# Interface edits in a nanobody against the CutC family protein from Micrococcaceae

A proline in a loop just beyond a helix marked the site examined on the target, the PF03932 family protein CutC from Micrococcaceae. The helix offered alanine and leucine side chains among charged ones, and nearby loops added glycines, a histidine and an arginine. The binder was a 117-residue nanobody (VHH).

Target sequence: MEPSTALEIVATSGRCSRTATAAGADRIEACEALELGGITPGPEVLDDILEHRPALGVHALLRSRPGDFHYEDAELRVMERQARRLARSGVDGLVLGALDAGGAVDLEAVARMAAAGLEVNPELEITMHRAIDASADPVASVTQLLALGIHRVLTSGGRDAAGEGLEVIARMAQAAAGRIQIMAGGGMRAQDIGPARGAGAAAVHFSAKTHYAGTIRVSEQQVRQLRSTLNALTK

Starting binder sequence: QWQLVESGGGLVQAGGSLRLSCTASGFTVSDSLSGWYRQTAGNEREWVAFIFIGGITFYADSVKGRFTISRDNAKNTVYLQMNSLKPEDTAVYYCAAWDEVRGRHSWGQGTPVTVSS

In silico complex, binder last:
């Protein structure tokens, strides 16, 4: 019997969150402006999302602007304030990341953003988002993050799509040494779930998106398909 | 069983120093986020300091430059060195540790600190 693999779905509204949860999502990543890669959700949208929690909770994206992950002090101060607000709103985790000019994880910036949330709620889970895929060496980046004891890394193995990055994902899982959960995401397809699990991913992350009336929504059908694929692989 | 035991509190005059200790049993502090909080009567618990697994530290603005959190892994103990104490620092001080792997946490019983003017 293989261990359970968590299904995380991105949601930008309470409607999407309810759709994803009812269709089988274990966790929601809350964000806004998905067409910009996602940014920190505003308080009203977040409150709506939080009304319907899946079993593994709602984790909010902490990313104050699109673009690169090299933040100046003023930007980190903004994200510290956002982290405290998100924690006070009752999220179960924060999803964050930062890189230094050399392409390594900026451990001080990551710790600073995490500490701001943890000071309000020390039970928060911390996930390093796909900034790690922009780092010079994602495997070394996981090793760096061991110093912080964060809970999870979201990665495509440094590639545009996780299915192309499975070797690196496997090396990242080995570097995590059972202390950091590897979540496969970024350009994921349902058929990539099995191989990602085989590489050592303990969770999979999808937007499961469709376009409706000029906007992006969660597709109930896609989430049900992902749930079914996972159920067929785990017993 | 996971336990944290604080010690080192007491009565001290303003401007003085105290060192609080937090000794863990049942788990290893170097594998955990550790921190100090404080609480005055009728108020919510206030964060004071964190020390991460790798040794990175953070402090509340009200204590920066006066308090230092540190860890002695051989003694399985977290410390809070409190210098230049002010009457506003009067509180019950709690240490806490969080085990991210097991999703568990532990709080100490608290050690009272009174700073007299």
């Amino acid at each position: 019997m293989e261990p359970s693999t968590a299904l995380e779905i991105v949601a930008t509204s309470g409607r999407c969150s309810r759709t994803a949860t009812a269709a089988g999502a274990d966790r929601i990543e809350a964000c806004e402006a998905l067409e910009l890669g996602g940014i920190t959700p505003g308080p009203e949208v977040l409150d709506d999302i939080l009304e319907h929690r899946p079993a593994l909770g709602v984790h909010a994206l902490l990313r104050s602007r699109p673009g690169d992950f090299h933040y100046e002090d003023a930007e980190l101060r903004v994200m510290e304030r956002q982290a405290r607000r998100l924690a006070r709103s009752g999220v179960d985790g924060l999803v964050l990341g930062a890189l230094d000019a050399g392409g390594a994880v900026d451990l001080e910036a990551v710790a600073r953003m995490a500490a701001a949330g943890l000071e309000v709620n020390p039970e928060l889970e911390i996930t390093m988002h796909r900034a790690i895929d922009a780092s010079a060496d994602p495997v070394a980046s996981v090793t760096q993050l061991l110093a912080l004891g964060i809970h999870r890394v979201l990665t495509s193995g440094g590639r545009d799509a996780a299915g192309e990055g499975l070797e690196v994902i496997a090396r990242m899982a080995q570097a995590a040494a059972g202390r950091i959960q590897i979540m496969a995401g970024g350009g994921m397809r349902a058929q990539d779930i099995g191989p990602a699990r085989g590489a050592g991913a303990a969770a999979v992350h999808f937007s499961a998106k469709t376009h409706y009336a000029g906007t992006i929504r969660v597709s109930e059908q896609q989430v049900r398909q992902l749930r079914s694929t996972l159920n067929a692989l785990t017993k | 069983q996971w336990q944290l035991v604080e010690s080192g509190g007491g009565l001290v005059q303003a401007g003085g120093s105290l060192r609080l200790s937090c000794t863990a049993s049942g788990f290893t502090v170097s594998d955990s986020l550790s921190g100090w909080y404080r609480q005055t009567a009728g108020n919510e618990r206030e964060w004071v300091a964190f020390i991460f697994i790798g040794g990175i530290t953070f402090y509340a603005d009200s204590v920066k430059g006066r308090f230092t959190i540190s860890r002695d892994n051989a003694k399985n103990t977290v410390y809070l060195q409190m210098n230049s104490l002010k009457p506003e620092d009067t509180a019950v001080y709690y240490c806490a540790a969080w085990d991210e792997v097991r999703g568990r946490h532990s709080w100490g019983q608290g050690t009272p600190v009174t700073v007299s003017s």

All structures, and all gains, losses and neutral effects, were computed rather than measured. Residues were numbered sequentially along each chain, not by an antibody scheme.

In the starting model, the binder's CDR2 residues F50, F52, I56 and F58 and framework residue W47 lay along the target helix between A111 and E119. Binder Y37 and G54 hydrogen-bonded to the target backbone at L118 and A147, respectively, and D31 in CDR1 formed a salt bridge with target R179. In CDR3, W98 met the target proline, P122, while E100 lay against target G149 and H151, and H105 bonded to target E123. A script chose each edit and applied it to the best design so far, termed the baseline.

## F50→T

For F50→T in CDR2, the predicted effect on binding was strongly unfavorable. The phenylalanine had rested on A115, L118 and E119 of the target helix, whereas the threonine design could not be placed on the target with confidence. A short, partly polar side chain probably could not cover the same surface. The starting design remained the baseline.

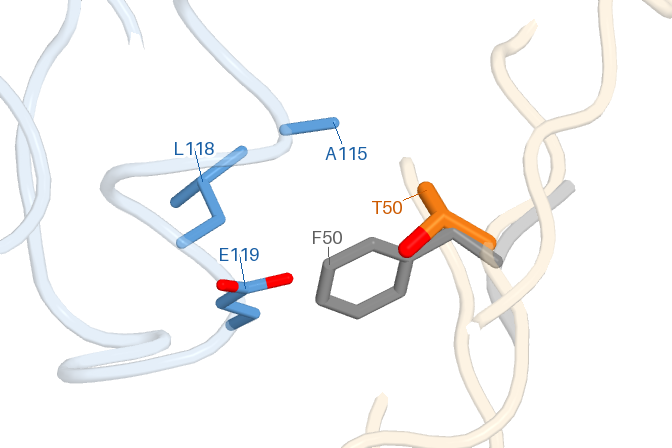
The F50→T edit is shown with the old side chain in gray, the new one in orange, and target A115, L118 and E119 in blue. The close-ups each come from a single predicted structure, whose polar contacts are dashed; the text follows the consensus of the predictions, so the two can differ.

## W98→F

Swapped into the baseline, W98→F in CDR3 left predicted binding about the same. The smaller ring lay against target P122 just as the tryptophan had, although binder Y37 lost its hydrogen bond to the backbone of target L118. The full indole therefore seemed unnecessary for the proline contact. The edit was not carried forward.

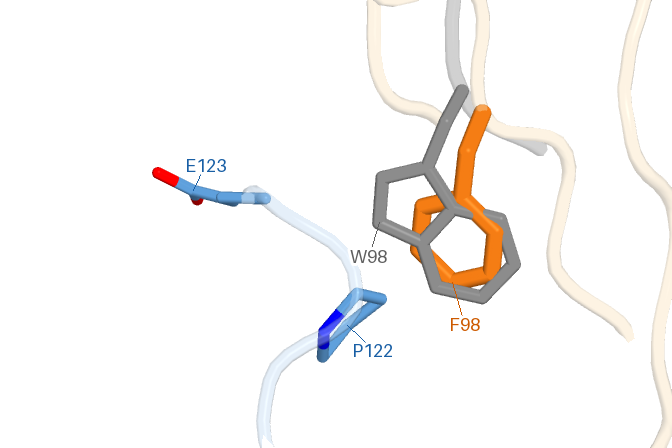
The W98→F edit is shown beside target P122 and E123.

## F50→H

F50→H within CDR2 was predicted to disfavor binding strongly. No reliable model of the complex emerged to compare with the phenylalanine's contacts at target A115, L118 and E119. Histidine keeps a flat ring but is smaller and more polar. Taken with the threonine result, this suggested that the helix needed a broad nonpolar partner, and F50 was retained.

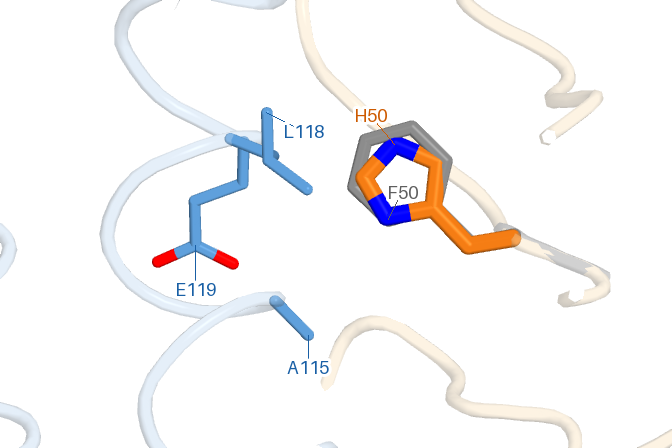
The F50→H edit is shown with target A115, L118 and E119.

## E100→Q

For E100→Q in CDR3, the computed verdict on binding was favorable. The glutamine kept the glutamate's contacts with target G149 and H151 and added a hydrogen bond to the backbone of G149. The two side chains are similar in size, but the amide can donate a hydrogen bond to a backbone carbonyl and is less costly to bury than a charge. Either property may have helped. This design became the baseline.

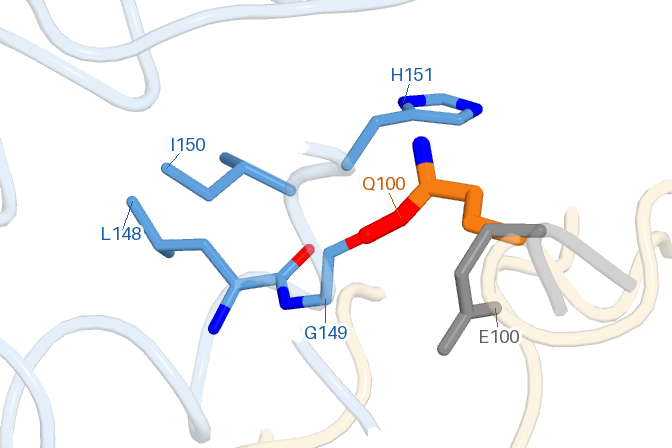
The E100→Q edit is shown with target L148, G149, I150 and H151.

## V101→Y

Introduced into the new baseline, V101→Y in CDR3 boosted predicted binding. The valine had touched target R179, and the tyrosine extended that contact to G178. Elsewhere, binder I56 regained contact with target A111, while binder Y37 lost its bond to target L118. Glycine leaves the backbone accessible, so a broad ring plausibly covered this loop better than valine did. Y101 was carried forward alongside Q100.

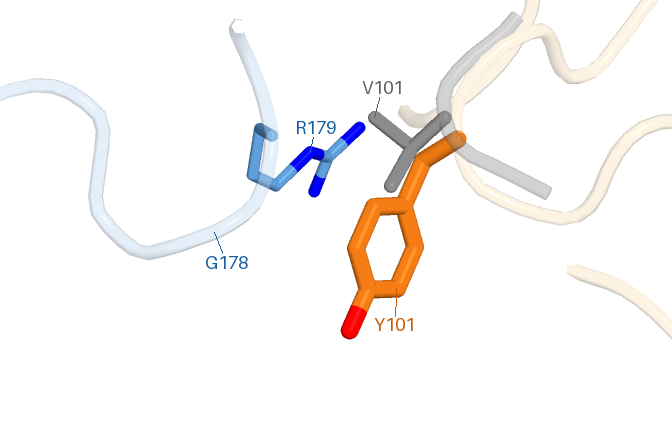
The V101→Y edit is shown next to target G178 and R179.

## I56→R

I56→R within CDR2 strongly disfavored binding in the model. The isoleucine had sat against target L107 and A111. The arginine still reached L107 and formed a salt bridge with target E108, but it no longer met A111. Water competes for charged groups at a protein surface, so the new pair probably could not repay the loss of a compact hydrophobic fit. The baseline kept I56.

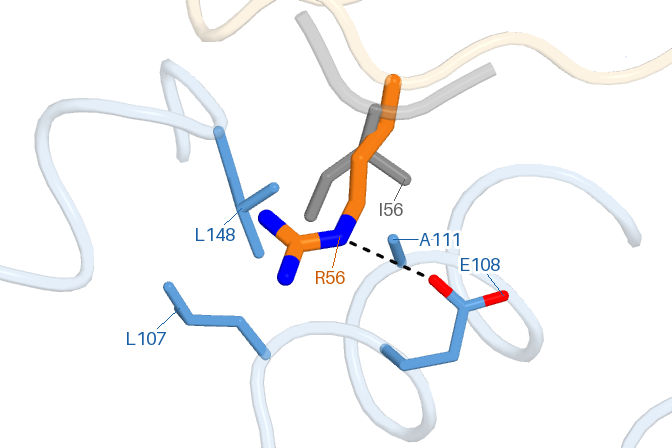
The I56→R edit is shown with target L107, E108, A111 and L148.

## G54→S

For G54→S in CDR2, the binding prediction was strongly unfavorable. The serine preserved the main-chain hydrogen bond with target A147 and added packing against that residue. Other contacts shifted: binder W98 moved from target P122 to H151, binder Q100 lost target H151, and binder F52 lost target L118, while binder Y37 and H105 gained bonds to the target backbone.

These mixed changes did not readily explain so large a drop. Glycine may have allowed a close approach or a loop shape that serine could not, and it was retained.

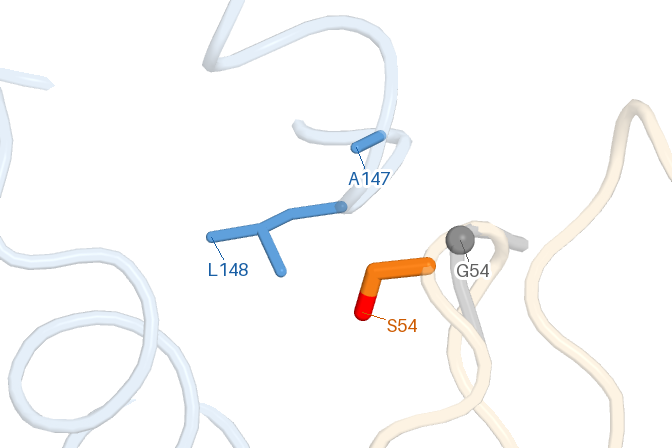
The G54→S edit is shown beside target A147 and L148.

## Y101→D

Placed in the baseline, Y101→D in CDR3 severely impaired predicted binding. The tyrosine had covered target G178 and R179, whereas the aspartate made no lasting contact with the target, despite carrying a charge opposite to that of R179. Across valine, tyrosine and aspartate, this position appeared to reward contact area more than charge. Y101 stayed.

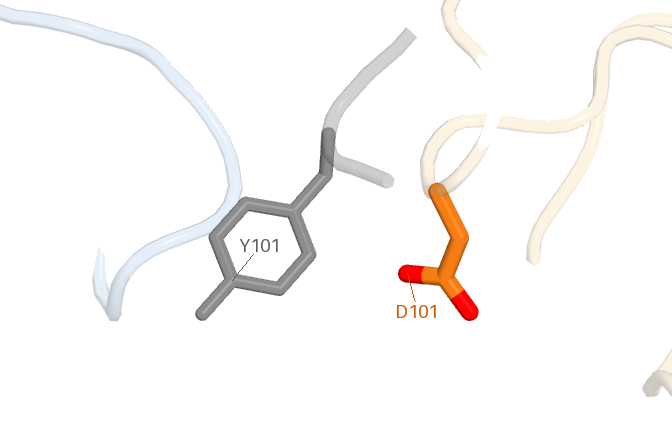
The Y101→D edit is shown with the old binder laid onto the new pose and no target residue close enough to be drawn.

## F52→Y

F52→Y within CDR2 was computed to disfavor binding sharply. The phenylalanine had nestled among target A111, A115, L118 and L148, and the tyrosine design gave no dependable binding arrangement. Because those neighbors were all nonpolar, the added hydroxyl may have lacked either room or a hydrogen-bonding partner. The edit was discarded.

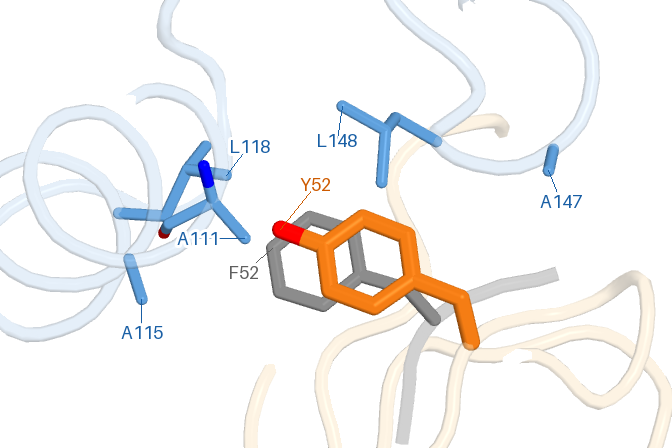
The F52→Y edit is shown with target A111, A115, L118, A147 and L148.

## D31→L

For D31→L in CDR1, the modelled effect on binding was unfavorable. The aspartate's salt bridge with target R179 gave way to a glancing leucine contact. Binder Y37 gained contacts with target L118 and P122, as did binder I53 with target G149, but binder F52 and I56 lost target L118 and L107, respectively. Loss of the charge pair was the simplest explanation, and D31 was kept.

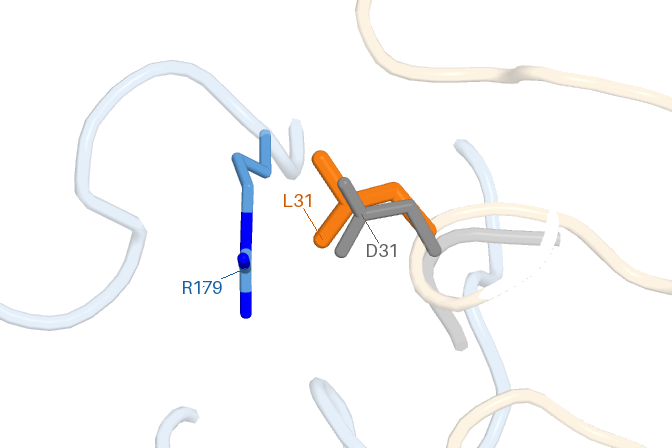
The D31→L edit is shown with target R179.

## W98→K

Swapped into the baseline, W98→K in CDR3 weakened predicted binding. Instead of resting on target P122, the lysine hydrogen-bonded to the backbone of P122, E123 and L124 and lay against E123. Binder L33 replaced F52 in contact with target L118, and binder Q100 lost its packing against target H151. The new bonds probably did not offset the loss of nonpolar cover over the proline and the cost of stripping water from a charge. The baseline was unchanged.

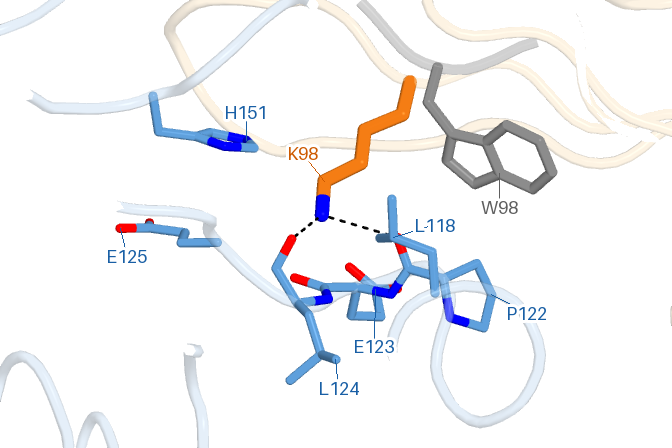
The W98→K edit is shown with target L118, P122, E123, L124, E125 and H151.

## W98→R

W98→R within CDR3 was predicted to disfavor binding. The arginine left target P122 to lie against target H151 and hydrogen-bond to it. Binder Q100 shifted its packing from H151 to target R179, and binder Y37 gained target L118 and P122. Binder F52 lost L118, and binder H105 lost its bond to target E123. As with lysine, polar contacts seemed a poor exchange for packing on the proline, and the edit was dropped.

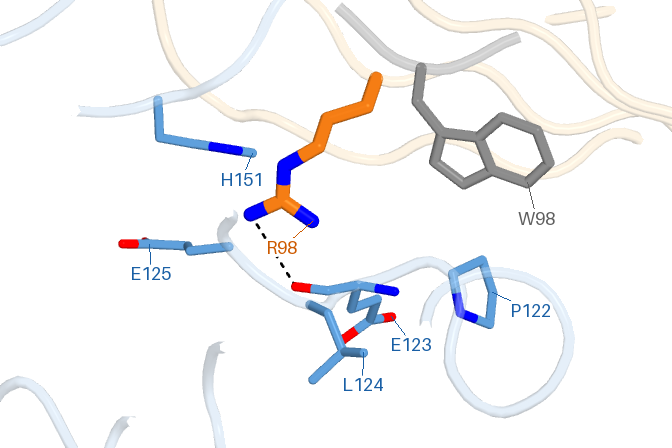
The W98→R edit is shown with target P122, E123, L124, E125 and H151.

## H105→T

For H105→T in CDR3, the computed verdict on binding was unfavorable. The histidine had hydrogen-bonded to target E123, which the threonine only grazed. Binder Y37 again gained target L118 and P122, while binder F52 and Q100 lost packing against target L118 and H151, respectively. Threonine was probably too short to engage the glutamate, and H105 was retained.

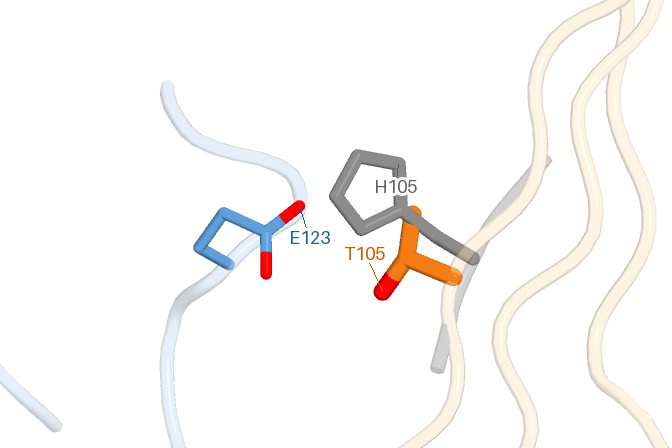
The H105→T edit is shown beside target E123.

## W98→I

Introduced into the baseline, W98→I in CDR3 boosted predicted binding. The isoleucine kept the tryptophan's contact with target P122. Binder Y37 joined it on the proline and recovered its bond to the backbone of target L118, and binder I53 reached target G149. Binder F52 lost L118, and binder H105 lost its bond to target E123, so neither interaction appeared essential.

A compact aliphatic side chain may have fitted the proline better than either aromatic ring, while preserving the packing that lysine and arginine gave up. The Y37 contacts were not sufficient alone, since they had also appeared in poorer designs. This design became the baseline.

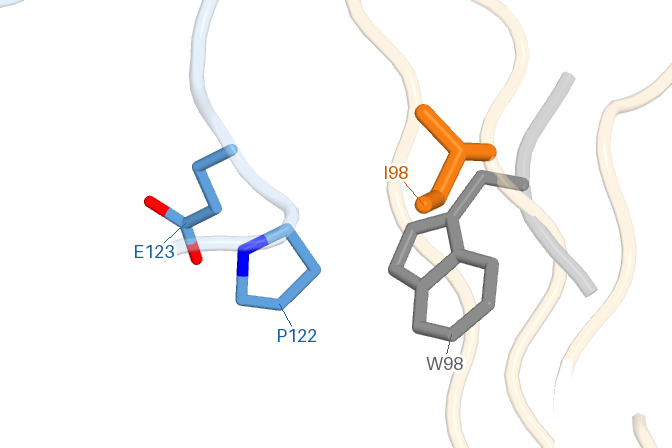
The W98→I edit is shown with target P122 and E123.

## F52→I

F52→I within CDR2 strongly disfavored binding in the prediction. The phenylalanine had contacted target A111, A115 and L148, but the placement of the isoleucine design was too uncertain to assign contacts. Together with the tyrosine result, this suggested that the patch required both the shape and the nonpolar character of a plain phenyl ring. F52 was kept.

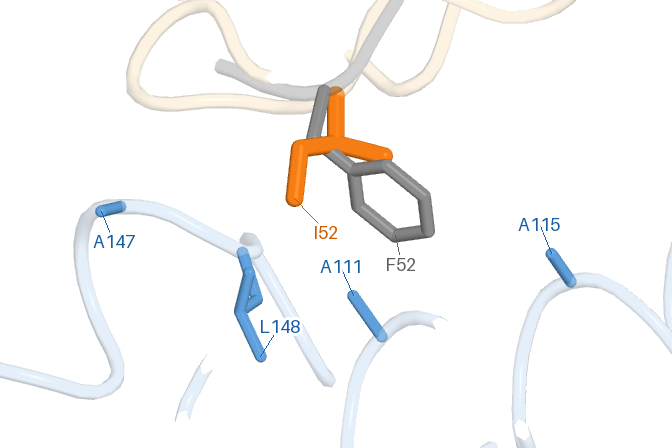
The F52→I variant is laid onto the earlier design's pose, with target A111, A115, A147 and L148 drawn.

## The design combining W98→I, E100→Q and V101→Y

The best design carried these three edits, all in CDR3. Its predicted binding was far better than that of the start, and its interface was modelled with confidence.

Final binder sequence: QWQLVESGGGLVQAGGSLRLSCTASGFTVSDSLSGWYRQTAGNEREWVAFIFIGGITFYADSVKGRFTISRDNAKNTVYLQMNSLKPEDTAVYYCAAIDQYRGRHSWGQGTPVTVSS

In this model, binder Q100 hydrogen-bonded to the target backbone at L124, I126 and H151 and also lay against E125, G149 and I150. Binder Y101 spanned target G178 to Q181, and binder Y37, I98 and W107 gathered around target P122.

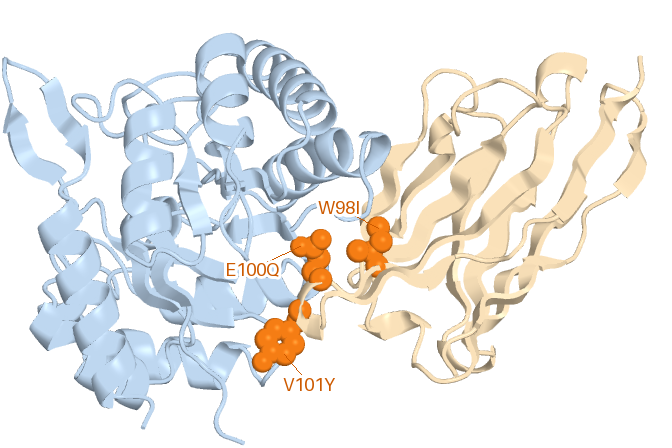
The whole final complex is shown with the target in pale blue, the binder in pale orange, and the side chains that differ from the start as orange spheres.

## What the predictions favored

Against the target helix, the predictions favored nonpolar CDR2 side chains: phenylalanine at binder positions 50 and 52 and isoleucine at 56, with glycine at 54 beside target A147. Binder Y37, W47 and F58 also contacted the helix but were never varied.

Against the target loops, the preferred binder residues were a compact aliphatic one at 98 for P122, a neutral amide at 100 for the backbone around H151, and a broad aromatic one at 101 for G178 and R179. Aspartate at 31 and histidine at 105 were worth keeping opposite target R179 and E123.

The predictions argued against smaller polar residues at binder position 50, an added hydroxyl or an aliphatic replacement at 52, and even a small side chain at 54. They also disfavored positive charge at 56 and 98 and negative charge at 101. New salt bridges and hydrogen bonds did not improve predicted binding when the edited residue gave up its nonpolar packing to make them.